# Editing a Minibinder Against a DUF4143 Domain-Containing Protein

The binder covered a mostly helical surface of a DUF4143 domain-containing protein from Actinomycetes, where aromatic and aliphatic side chains lay among charged ones. All structures and binding outcomes described here were computed rather than measured.

Target sequence, possibly one domain of the full protein: MSREYGRRVADNFWMDFTLIFESLVTLSVRALAEAAEARVYHLRTKAGRQEIDLIVELEDRRVLPIEVKLKEAVDDHDVRHLNWLEEKLGERVADKVIITTGKHAYRRPDGVAVVPLALLGL

Starting binder, with 86 residues and three helices: MKKEKKLLKKRIKKFYKKVRKFKKKYPDDKELRKTLEKLLKASENLLKADEKGNLTPENIEEFIEAHEKAREVADKYFEKLGKKNQ

Predicted structure:
Amino acid sequence: MSREYGRRVADNFWMDFTLIFESLVTLSVRALAEAAEARVYHLRTKAGRQEIDLIVELEDRRVLPIEVKLKEAVDDHDVRHLNWLEEKLGERVADKVIITTGKHAYRRPDGVAVVPLALLGL
Amino acid sequence: MKKEKKLLKKRIKKFYKKVRKFKKKYPDDKELRKTLEKLLKASENLLKADEKGNLTPENIEEFIEAHEKAREVADKYFEKLGKKNQ
Repeated sequence: MSREYGRRVADNFWMDFTLIFESLVTLSVRALAEAAEARVYHLRTKAGRQEIDLIVELEDRRVLPIEVKLKEAVDDHDVRHLNWLEEKLGERVADKVIITTGKHAYRRPDGVAVVPLALLGL
Repeated sequence: MKKEKKLLKKRIKKFYKKVRKFKKKYPDDKELRKTLEKLLKASENLLKADEKGNLTPENIEEFIEAHEKAREVADKYFEKLGKKNQ
């Protein structure tokens, strides 16, 4: 019980850091999109079952969905909405990206690019 | 872009105030105090870099690393408090 109280206090405290991370990612993505003359959107379906943090729409109407996670290790749950969108839109999806706090950029077996924020550039 | 920069600045300032209050609330653990001071400094550096339009990968990495260390130390501190109350 005391351990859960301490953990809950720590989690509530760190919520504001998550918002900063999301803001840093959003700022970087919008700067890159502006340079590429692309538009940036947020996607949330009507029922709220799917949500994608950022969608970059390219001039040729293809999209780049981007998830943002304040963690280093990425699991299948973290990327599920990216894969859902690709299933729905097919070749209109130019790539799938998740931005993290890890140190290395790599590709998952499902094709999702894992990109640390520090490597994204500003 | 003006909106996003204003929001980032606001969030960093709010976080900074929260860290200062947290540090004052738990003054007795030297390791926790030291790591929170480092986090405050990294937050200041990030804010200054953002205001000058000079955010760098190094500023971002320093901020993330300071946060990860502070979280690790805080988790250990609260775990220790839980054991002492048993």

Each mutant was made from, and compared with, the best design up to that point, called the parent sequence. All edits were in the binder.

## 1. Glu68Lys

Due to Glu68Lys, the predicted interaction was reinforced. In helix 3, the glutamate had only grazed the target's Thr101, whereas the lysine formed a salt bridge with the target's Glu72. Placing a positive charge near this acidic loop residue probably explained the gain. The mutant became the parent sequence.

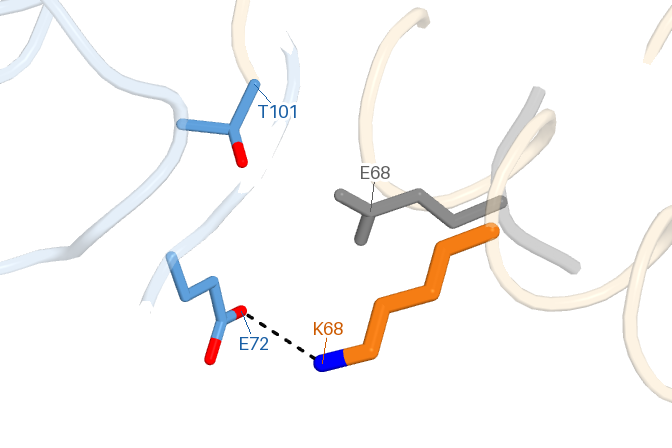
Glu68Lys beside target Glu72 and Thr101, with the old side chain in gray, the new one in orange and the target's residues in blue. Each close-up shows one of several predicted models, with close polar atoms joined by dashes; the discussion ignores those that don't recur across predictions.

## 2. His67Phe

Next to the parent sequence, the His67Phe mutant was predicted to bind about equally well. Both rings lay against the target's Trp14 and Phe17 from helix 3, suggesting that a flat aromatic surface mattered more here than histidine's polar nitrogens. The edit was not kept.

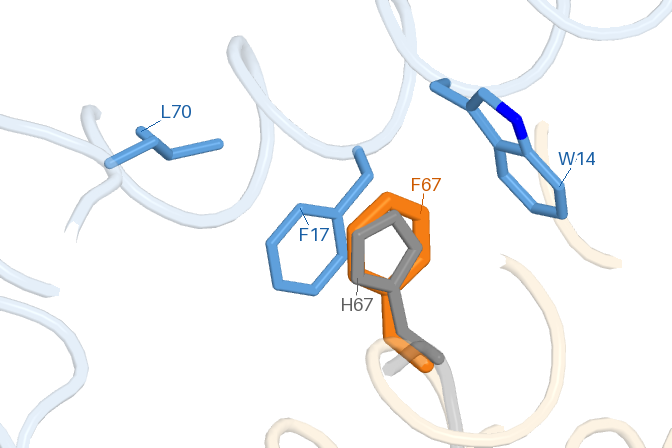
His67Phe with target Trp14, Phe17 and Leu70.

## 3. Phe22Tyr

For Phe22Tyr, the predicted change in binding was a large decrease. The helix 1 phenylalanine had rested against the target's Val9, Ala10 and Phe13, but tyrosine retained only Phe13. Its added hydroxyl may have been hard to accommodate in this nonpolar patch. Phe22 stayed.

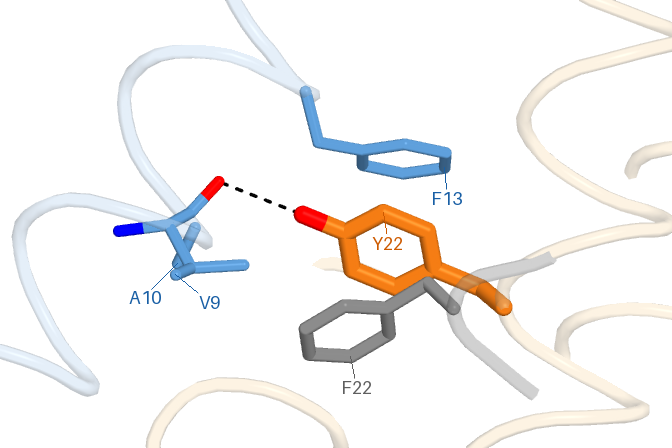
Phe22Tyr with target Val9, Ala10 and Phe13.

## 4. Leu39Trp/Arg71Ile/Phe78Thr

With Leu39Trp/Arg71Ile/Phe78Thr, the predicted interaction was severely undermined. In the parent sequence, Leu39 in helix 2 and Arg71 in helix 3 had flanked the target's Trp14, while Phe78 had covered the target's Gly6 and Arg7. The mutant could not be placed reliably on the target, so its contacts offered no explanation and no single edit could be blamed. It was discarded.

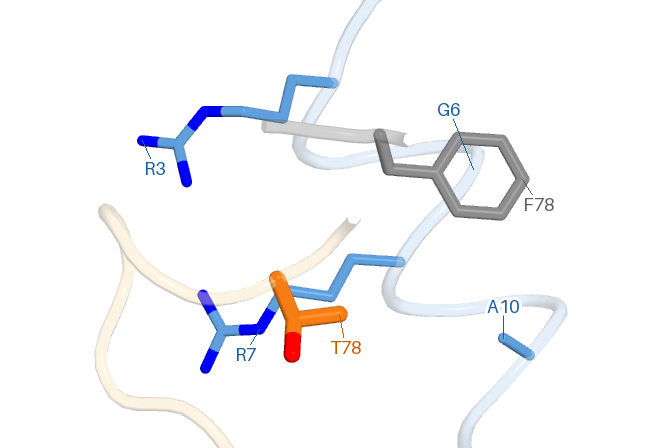
Phe78Thr near target Arg3, Gly6, Arg7 and Ala10, with the mutant laid onto the parent sequence's pose.

## 5. Phe22Leu/Arg71Trp/Glu79Gly

The Phe22Leu/Arg71Trp/Glu79Gly mutant was expected to bind much worse than the parent sequence. Leu22 merely brushed the target's Val9, giving up Ala10 and Phe13. Trp71 still met the target's Trp14, and Gly79 lost a marginal contact with the target's Arg3. Reduced nonpolar coverage and glycine's tendency to weaken helices were both plausible causes. None of the edits was kept.

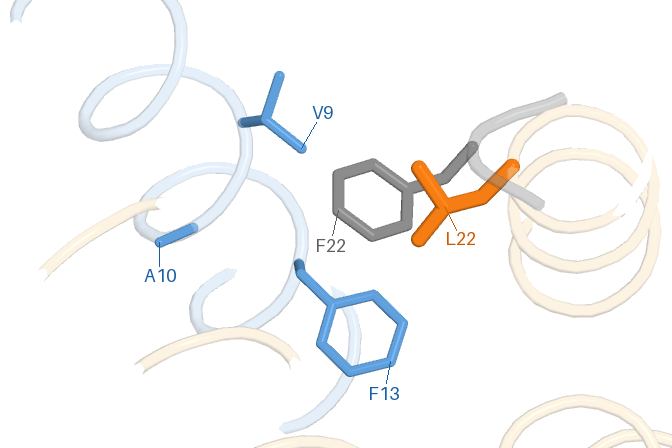
Phe22Leu with target Val9, Ala10 and Phe13.

## 6. Ile60Leu

Ile60Leu brought a large decrease in predicted binding. The isoleucine, early in helix 3, had leaned on the target's Leu117; leucine kept that contact and also reached the target's Leu24. These contacts did not explain the loss, although the two isomers branch at different carbons and the site may have been sensitive to shape. Ile60 was retained.

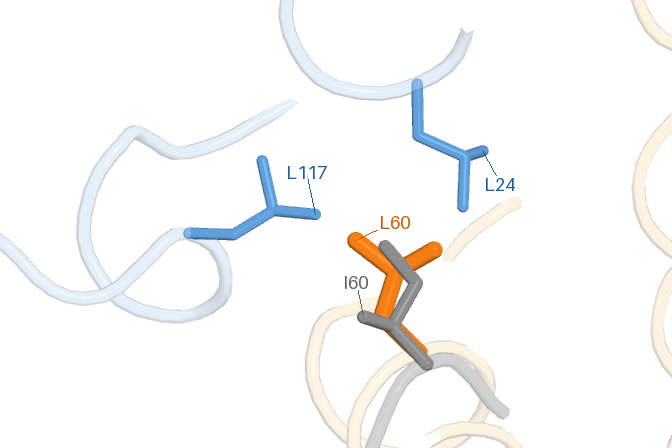
Ile60Leu with target Leu24 and Leu117.

## 7. Phe78Leu

Due to Phe78Leu, the modelled interaction was weakened. Late in helix 3, phenylalanine had spanned the target's Gly6 and Arg7, while leucine reached only Gly6. Glycine leaves a helix surface exposed, and a broad ring probably covered that surface better. The parent sequence was unchanged.

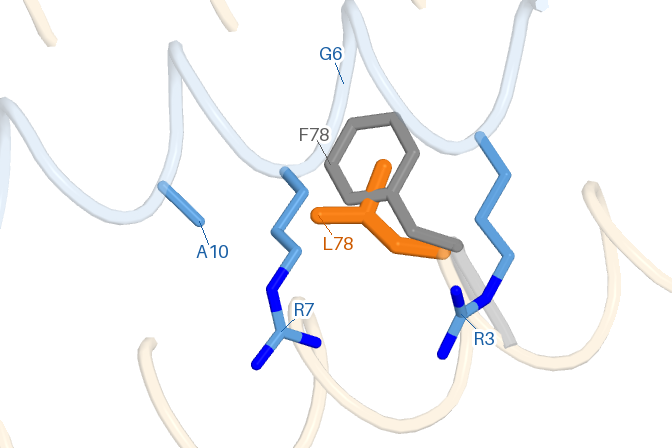
Phe78Leu with target Arg3, Gly6, Arg7 and Ala10.

## 8. Phe22Leu/Arg71Leu

Against the parent sequence, Phe22Leu/Arg71Leu was predicted to bind far worse. This time Leu22 held the target's Val9 and Phe13 but missed Ala10, and Leu71 touched the target's Trp14 as arginine had. The modest contact changes did not fully account for the drop, which could have come from losing the ring, the positive charge or both. The mutant was set aside.

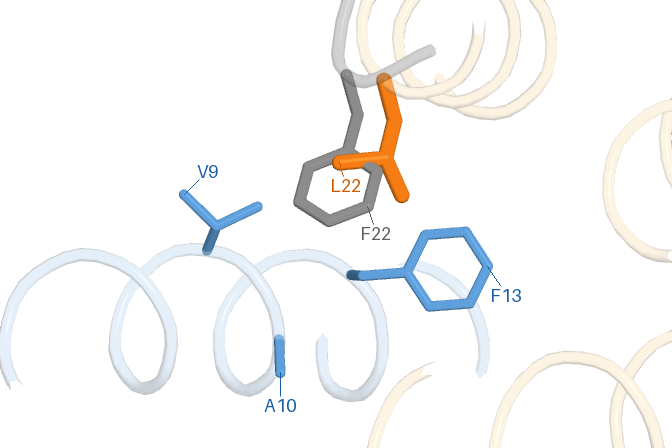
Phe22Leu with target Val9, Ala10 and Phe13.

## 9. Leu46Val/Pro57Asn/Lys84Glu

For Leu46Val/Pro57Asn/Lys84Glu, the computed change in binding was an increase. At the start of helix 3, Pro57 had skimmed the target's Ala118; asparagine, which can donate hydrogen bonds, formed one to that residue's backbone. In helix 2, Val46 kept a faint contact with the target's Leu24 but lost one with Ile20. Position 84 had no lasting target contact with either side chain.

Elsewhere, the binder's Lys14 gained a salt bridge with the target's Asp16. The new polar contacts may have helped, but no edit was isolated. All three entered the parent sequence.

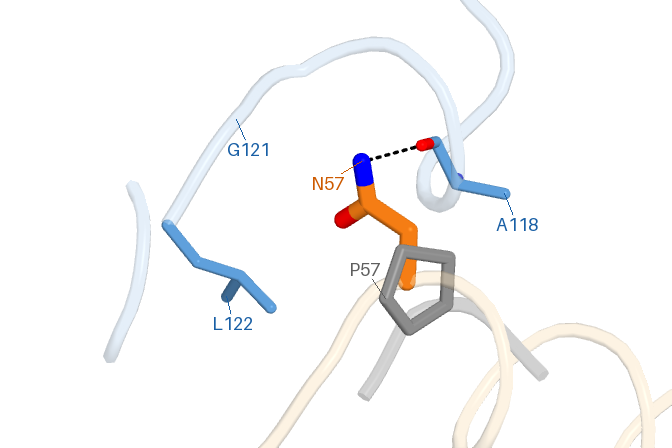
Pro57Asn with target Ala118, Gly121 and Leu122.

## 10. Met1Leu/Tyr26Phe/His67Asn

Met1Leu/Tyr26Phe/His67Asn greatly undermined the predicted interaction. At the binder's N-terminus, leucine settled against the target's Arg30 and Ala31, which methionine had only grazed. Phe26, in a loop, made new contacts with the target's Met1 and Tyr5. However, Asn67 lost the target's Trp14, and the binder's Lys14 lost its bridge to Asp16. These central losses may have outweighed the peripheral gains. No edit was carried forward.

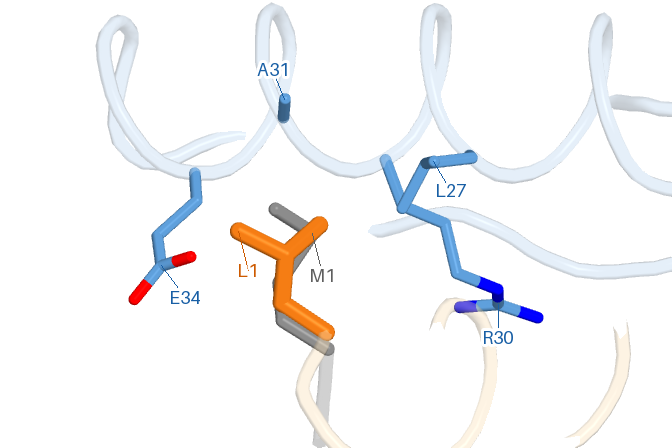
Met1Leu with target Leu27, Arg30, Ala31 and Glu34.

## 11. Glu4Tyr/Val19Ala/Leu55Ala

Next to the parent sequence, the Glu4Tyr/Val19Ala/Leu55Ala mutant was modelled as binding much worse. In helix 1, Tyr4 exchanged a salt bridge with the target's Arg30 for a hydrogen bond and shifted from the target's Leu27 to Thr26. Ala19 and Ala55 still touched the target's Phe13 and Leu122, respectively, but the binder's Phe15 and Asp75 both lost Trp14. Either the missing charge pair or the smaller side chains could have contributed. The mutant was dropped.

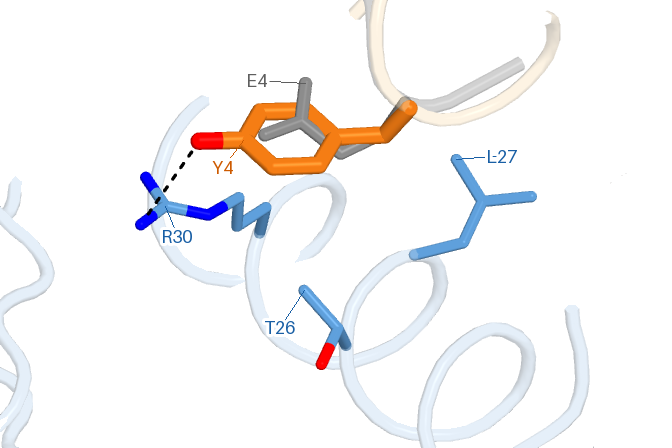
Glu4Tyr with target Thr26, Leu27 and Arg30.

## 12. Glu61Asp/Phe63Val

The predicted effect of Glu61Asp/Phe63Val was a steep decrease in binding. In helix 3, Phe63 had spanned the target's Phe17, Ile20 and Leu24, whereas valine reached only Phe17. The shorter Asp61 nearly lost touch with the target's Ala118. Both edits withdrew surface from the interface, and both introduced residues less suited to a helix. Neither was adopted.

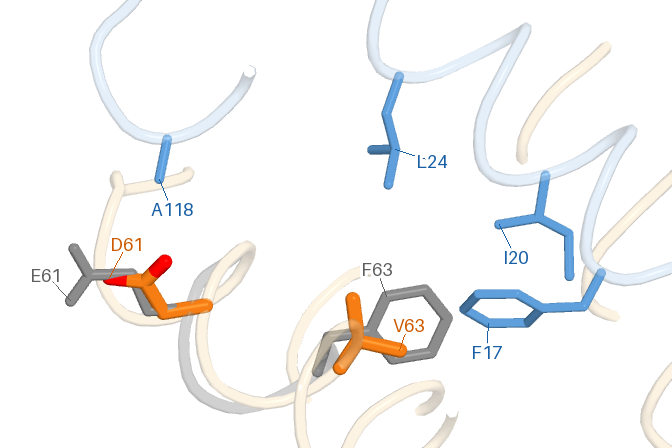
Glu61Asp/Phe63Val with target Phe17, Ile20, Leu24 and Ala118.

## 13. His67Asn

Due to His67Asn alone, the predicted interaction was sharply weakened. Asparagine again kept the target's Phe17 but lost Trp14, and helix 1 shed contacts with the target's Leu27 and Asp16. This edit could therefore have sufficed for the decline in mutant 10. Since phenylalanine had been tolerated, the missing ring was the likely cause. His67 stayed.

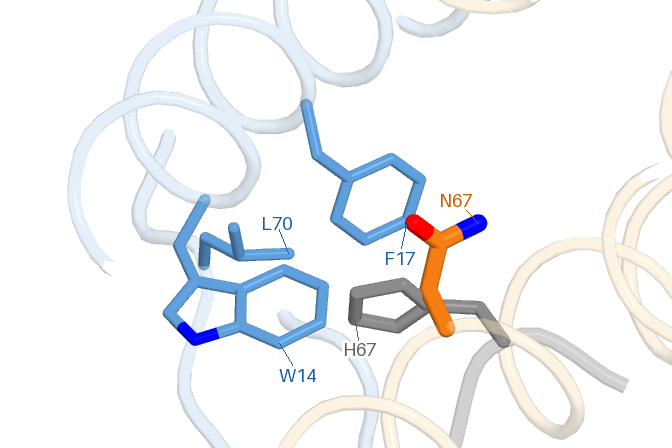
His67Asn with target Trp14, Phe17 and Leu70.

## 14. Asn57Ser

The Asn57Ser mutant was expected to bind about as well as the parent sequence. Serine preserved the hydrogen bond to the backbone of the target's Ala118, suggesting that either small polar side chain could serve. Asn57 was retained.

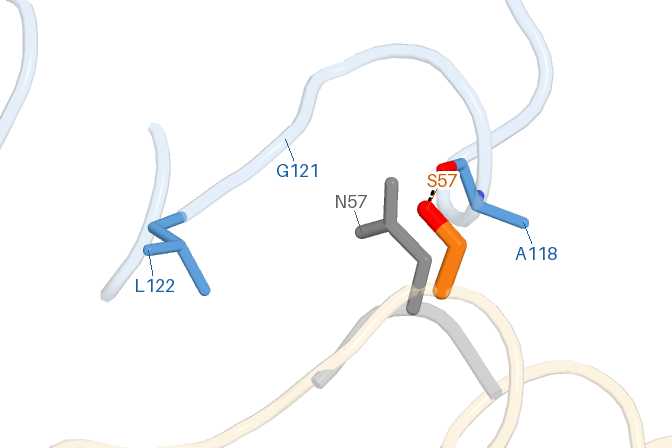
Asn57Ser with target Ala118, Gly121 and Leu122.

## 15. Phe15Met/Ile60Tyr

For Phe15Met/Ile60Tyr, predicted binding fell substantially. In helix 1, Met15 held the target's Phe17 and Ile20 but gave up the Trp14 and Asp16 contacts made by the ring. Tyr60 kept the target's Leu117 and Leu122, reached Leu24, and hydrogen-bonded to Ser28 and the Leu24 backbone. As with Ile60Leu, extra contacts at this position came without a benefit, though the loss of Phe15 might have been responsible here. The parent sequence stood.

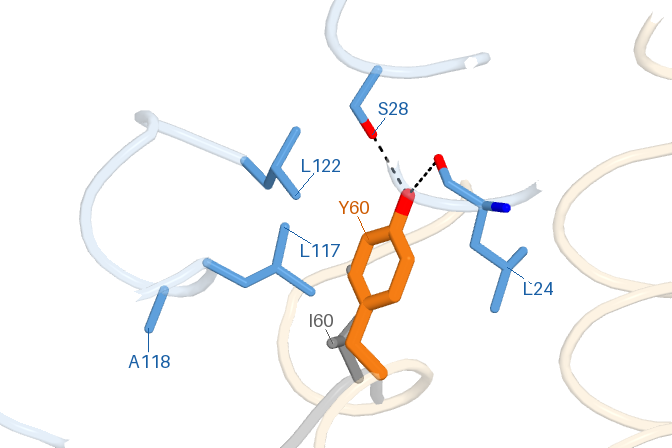
Ile60Tyr with target Leu24, Ser28, Leu117, Ala118 and Leu122.

## 16. Leu55Ile/Gly82Leu

With Leu55Ile/Gly82Leu, the predicted interaction was reinforced. In the loop before helix 3, Ile55 met the target's Leu122 just as leucine had. Near the end of that helix, Gly82 had hovered by the target's Ser2, Tyr5 and Gly6, and leucine now supplied a side chain that nestled against Tyr5 and Val9. Added nonpolar contact and leucine's preference for helices were plausible explanations, although the edits were not tested separately. Both joined the parent sequence.

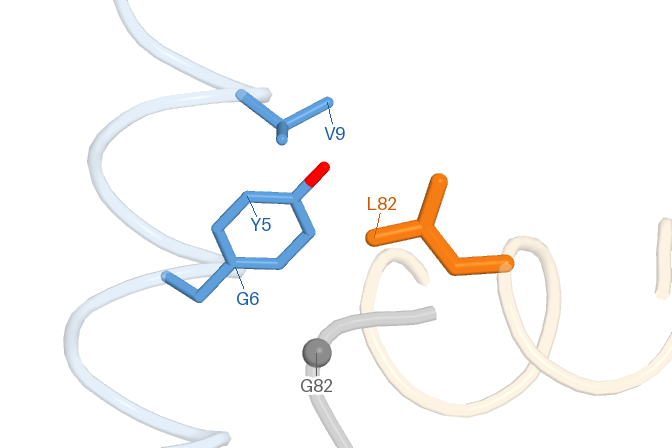
Gly82Leu with target Tyr5, Gly6 and Val9, with the old binder laid onto the new pose.

## 17. Val19Gly/His67Asn

Next to the new parent sequence, Val19Gly/His67Asn was predicted to bind worse. Gly19, like valine, only brushed the target's Phe13. Asn67 now touched both Trp14 and Phe17 of the target, so loss of its Trp14 contact could not explain every asparagine result; a small amide may simply have covered these rings less well. The binder's Phe15 also lost Trp14, and Lys14 lost its bridge to Asp16. The edits were not kept.

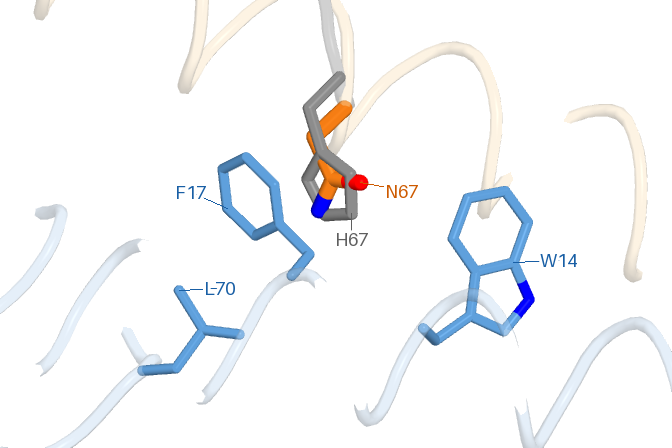
His67Asn with target Trp14, Phe17 and Leu70.

## What the target wanted from a binder

The best design was mutant 16, which carried Leu46Val/Leu55Ile/Pro57Asn/Glu68Lys/Gly82Leu/Lys84Glu. It was predicted to bind far better than the starting binder, with a confidently modelled interface.

Final sequence: MKKEKKLLKKRIKKFYKKVRKFKKKYPDDKELRKTLEKLLKASENVLKADEKGNITNENIEEFIEAHKKAREVADKYFEKLLKENQ

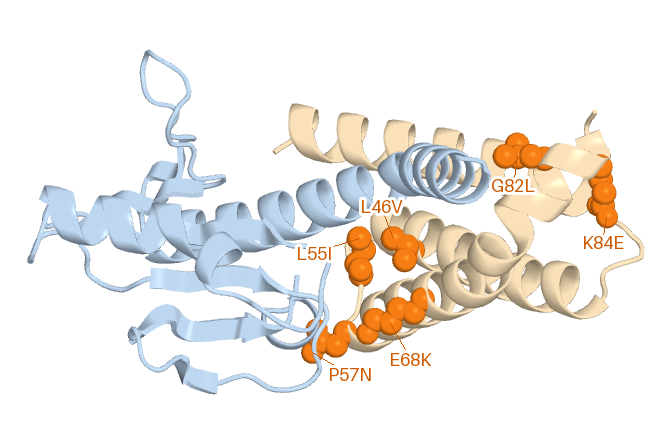
The final complex, with the target in pale blue, the binder in pale orange and side chains that differ from the start as orange spheres.

The predictions favored aromatic side chains over the target's nonpolar helical surface. The binder's Phe15, Phe63 and His67 covered the region around the target's Trp14, Phe17 and Ile20, while Phe22 met Phe13, and Phe78 met Val9, Ala10 and Phe13. Single edits supported phenylalanine at 22 and 78 and either histidine or phenylalanine at 67; the evidence for 15 and 63 came only from combined edits. Aliphatic residues suited the flanks, with Ile60 against the target's Leu117 and Leu122 and, less certainly, Leu82 against its Tyr5 and Val9.

Around this core, the predictions favored complementary polar groups. Lys68, opposite the target's Glu72, was the only gain traced to a single edit, and either asparagine or serine at 57 bonded to the target's Ala118 backbone. The final model also paired the binder's Glu4 with Arg30, Lys14 and Lys18 with Asp16, and Arg71 with Asp11, though none of these pairs was tested alone.

The predictions argued against replacing the interface rings with smaller side chains, adding a hydroxyl at 22, or changing the shape of Ile60, even where the replacement touched more of the target.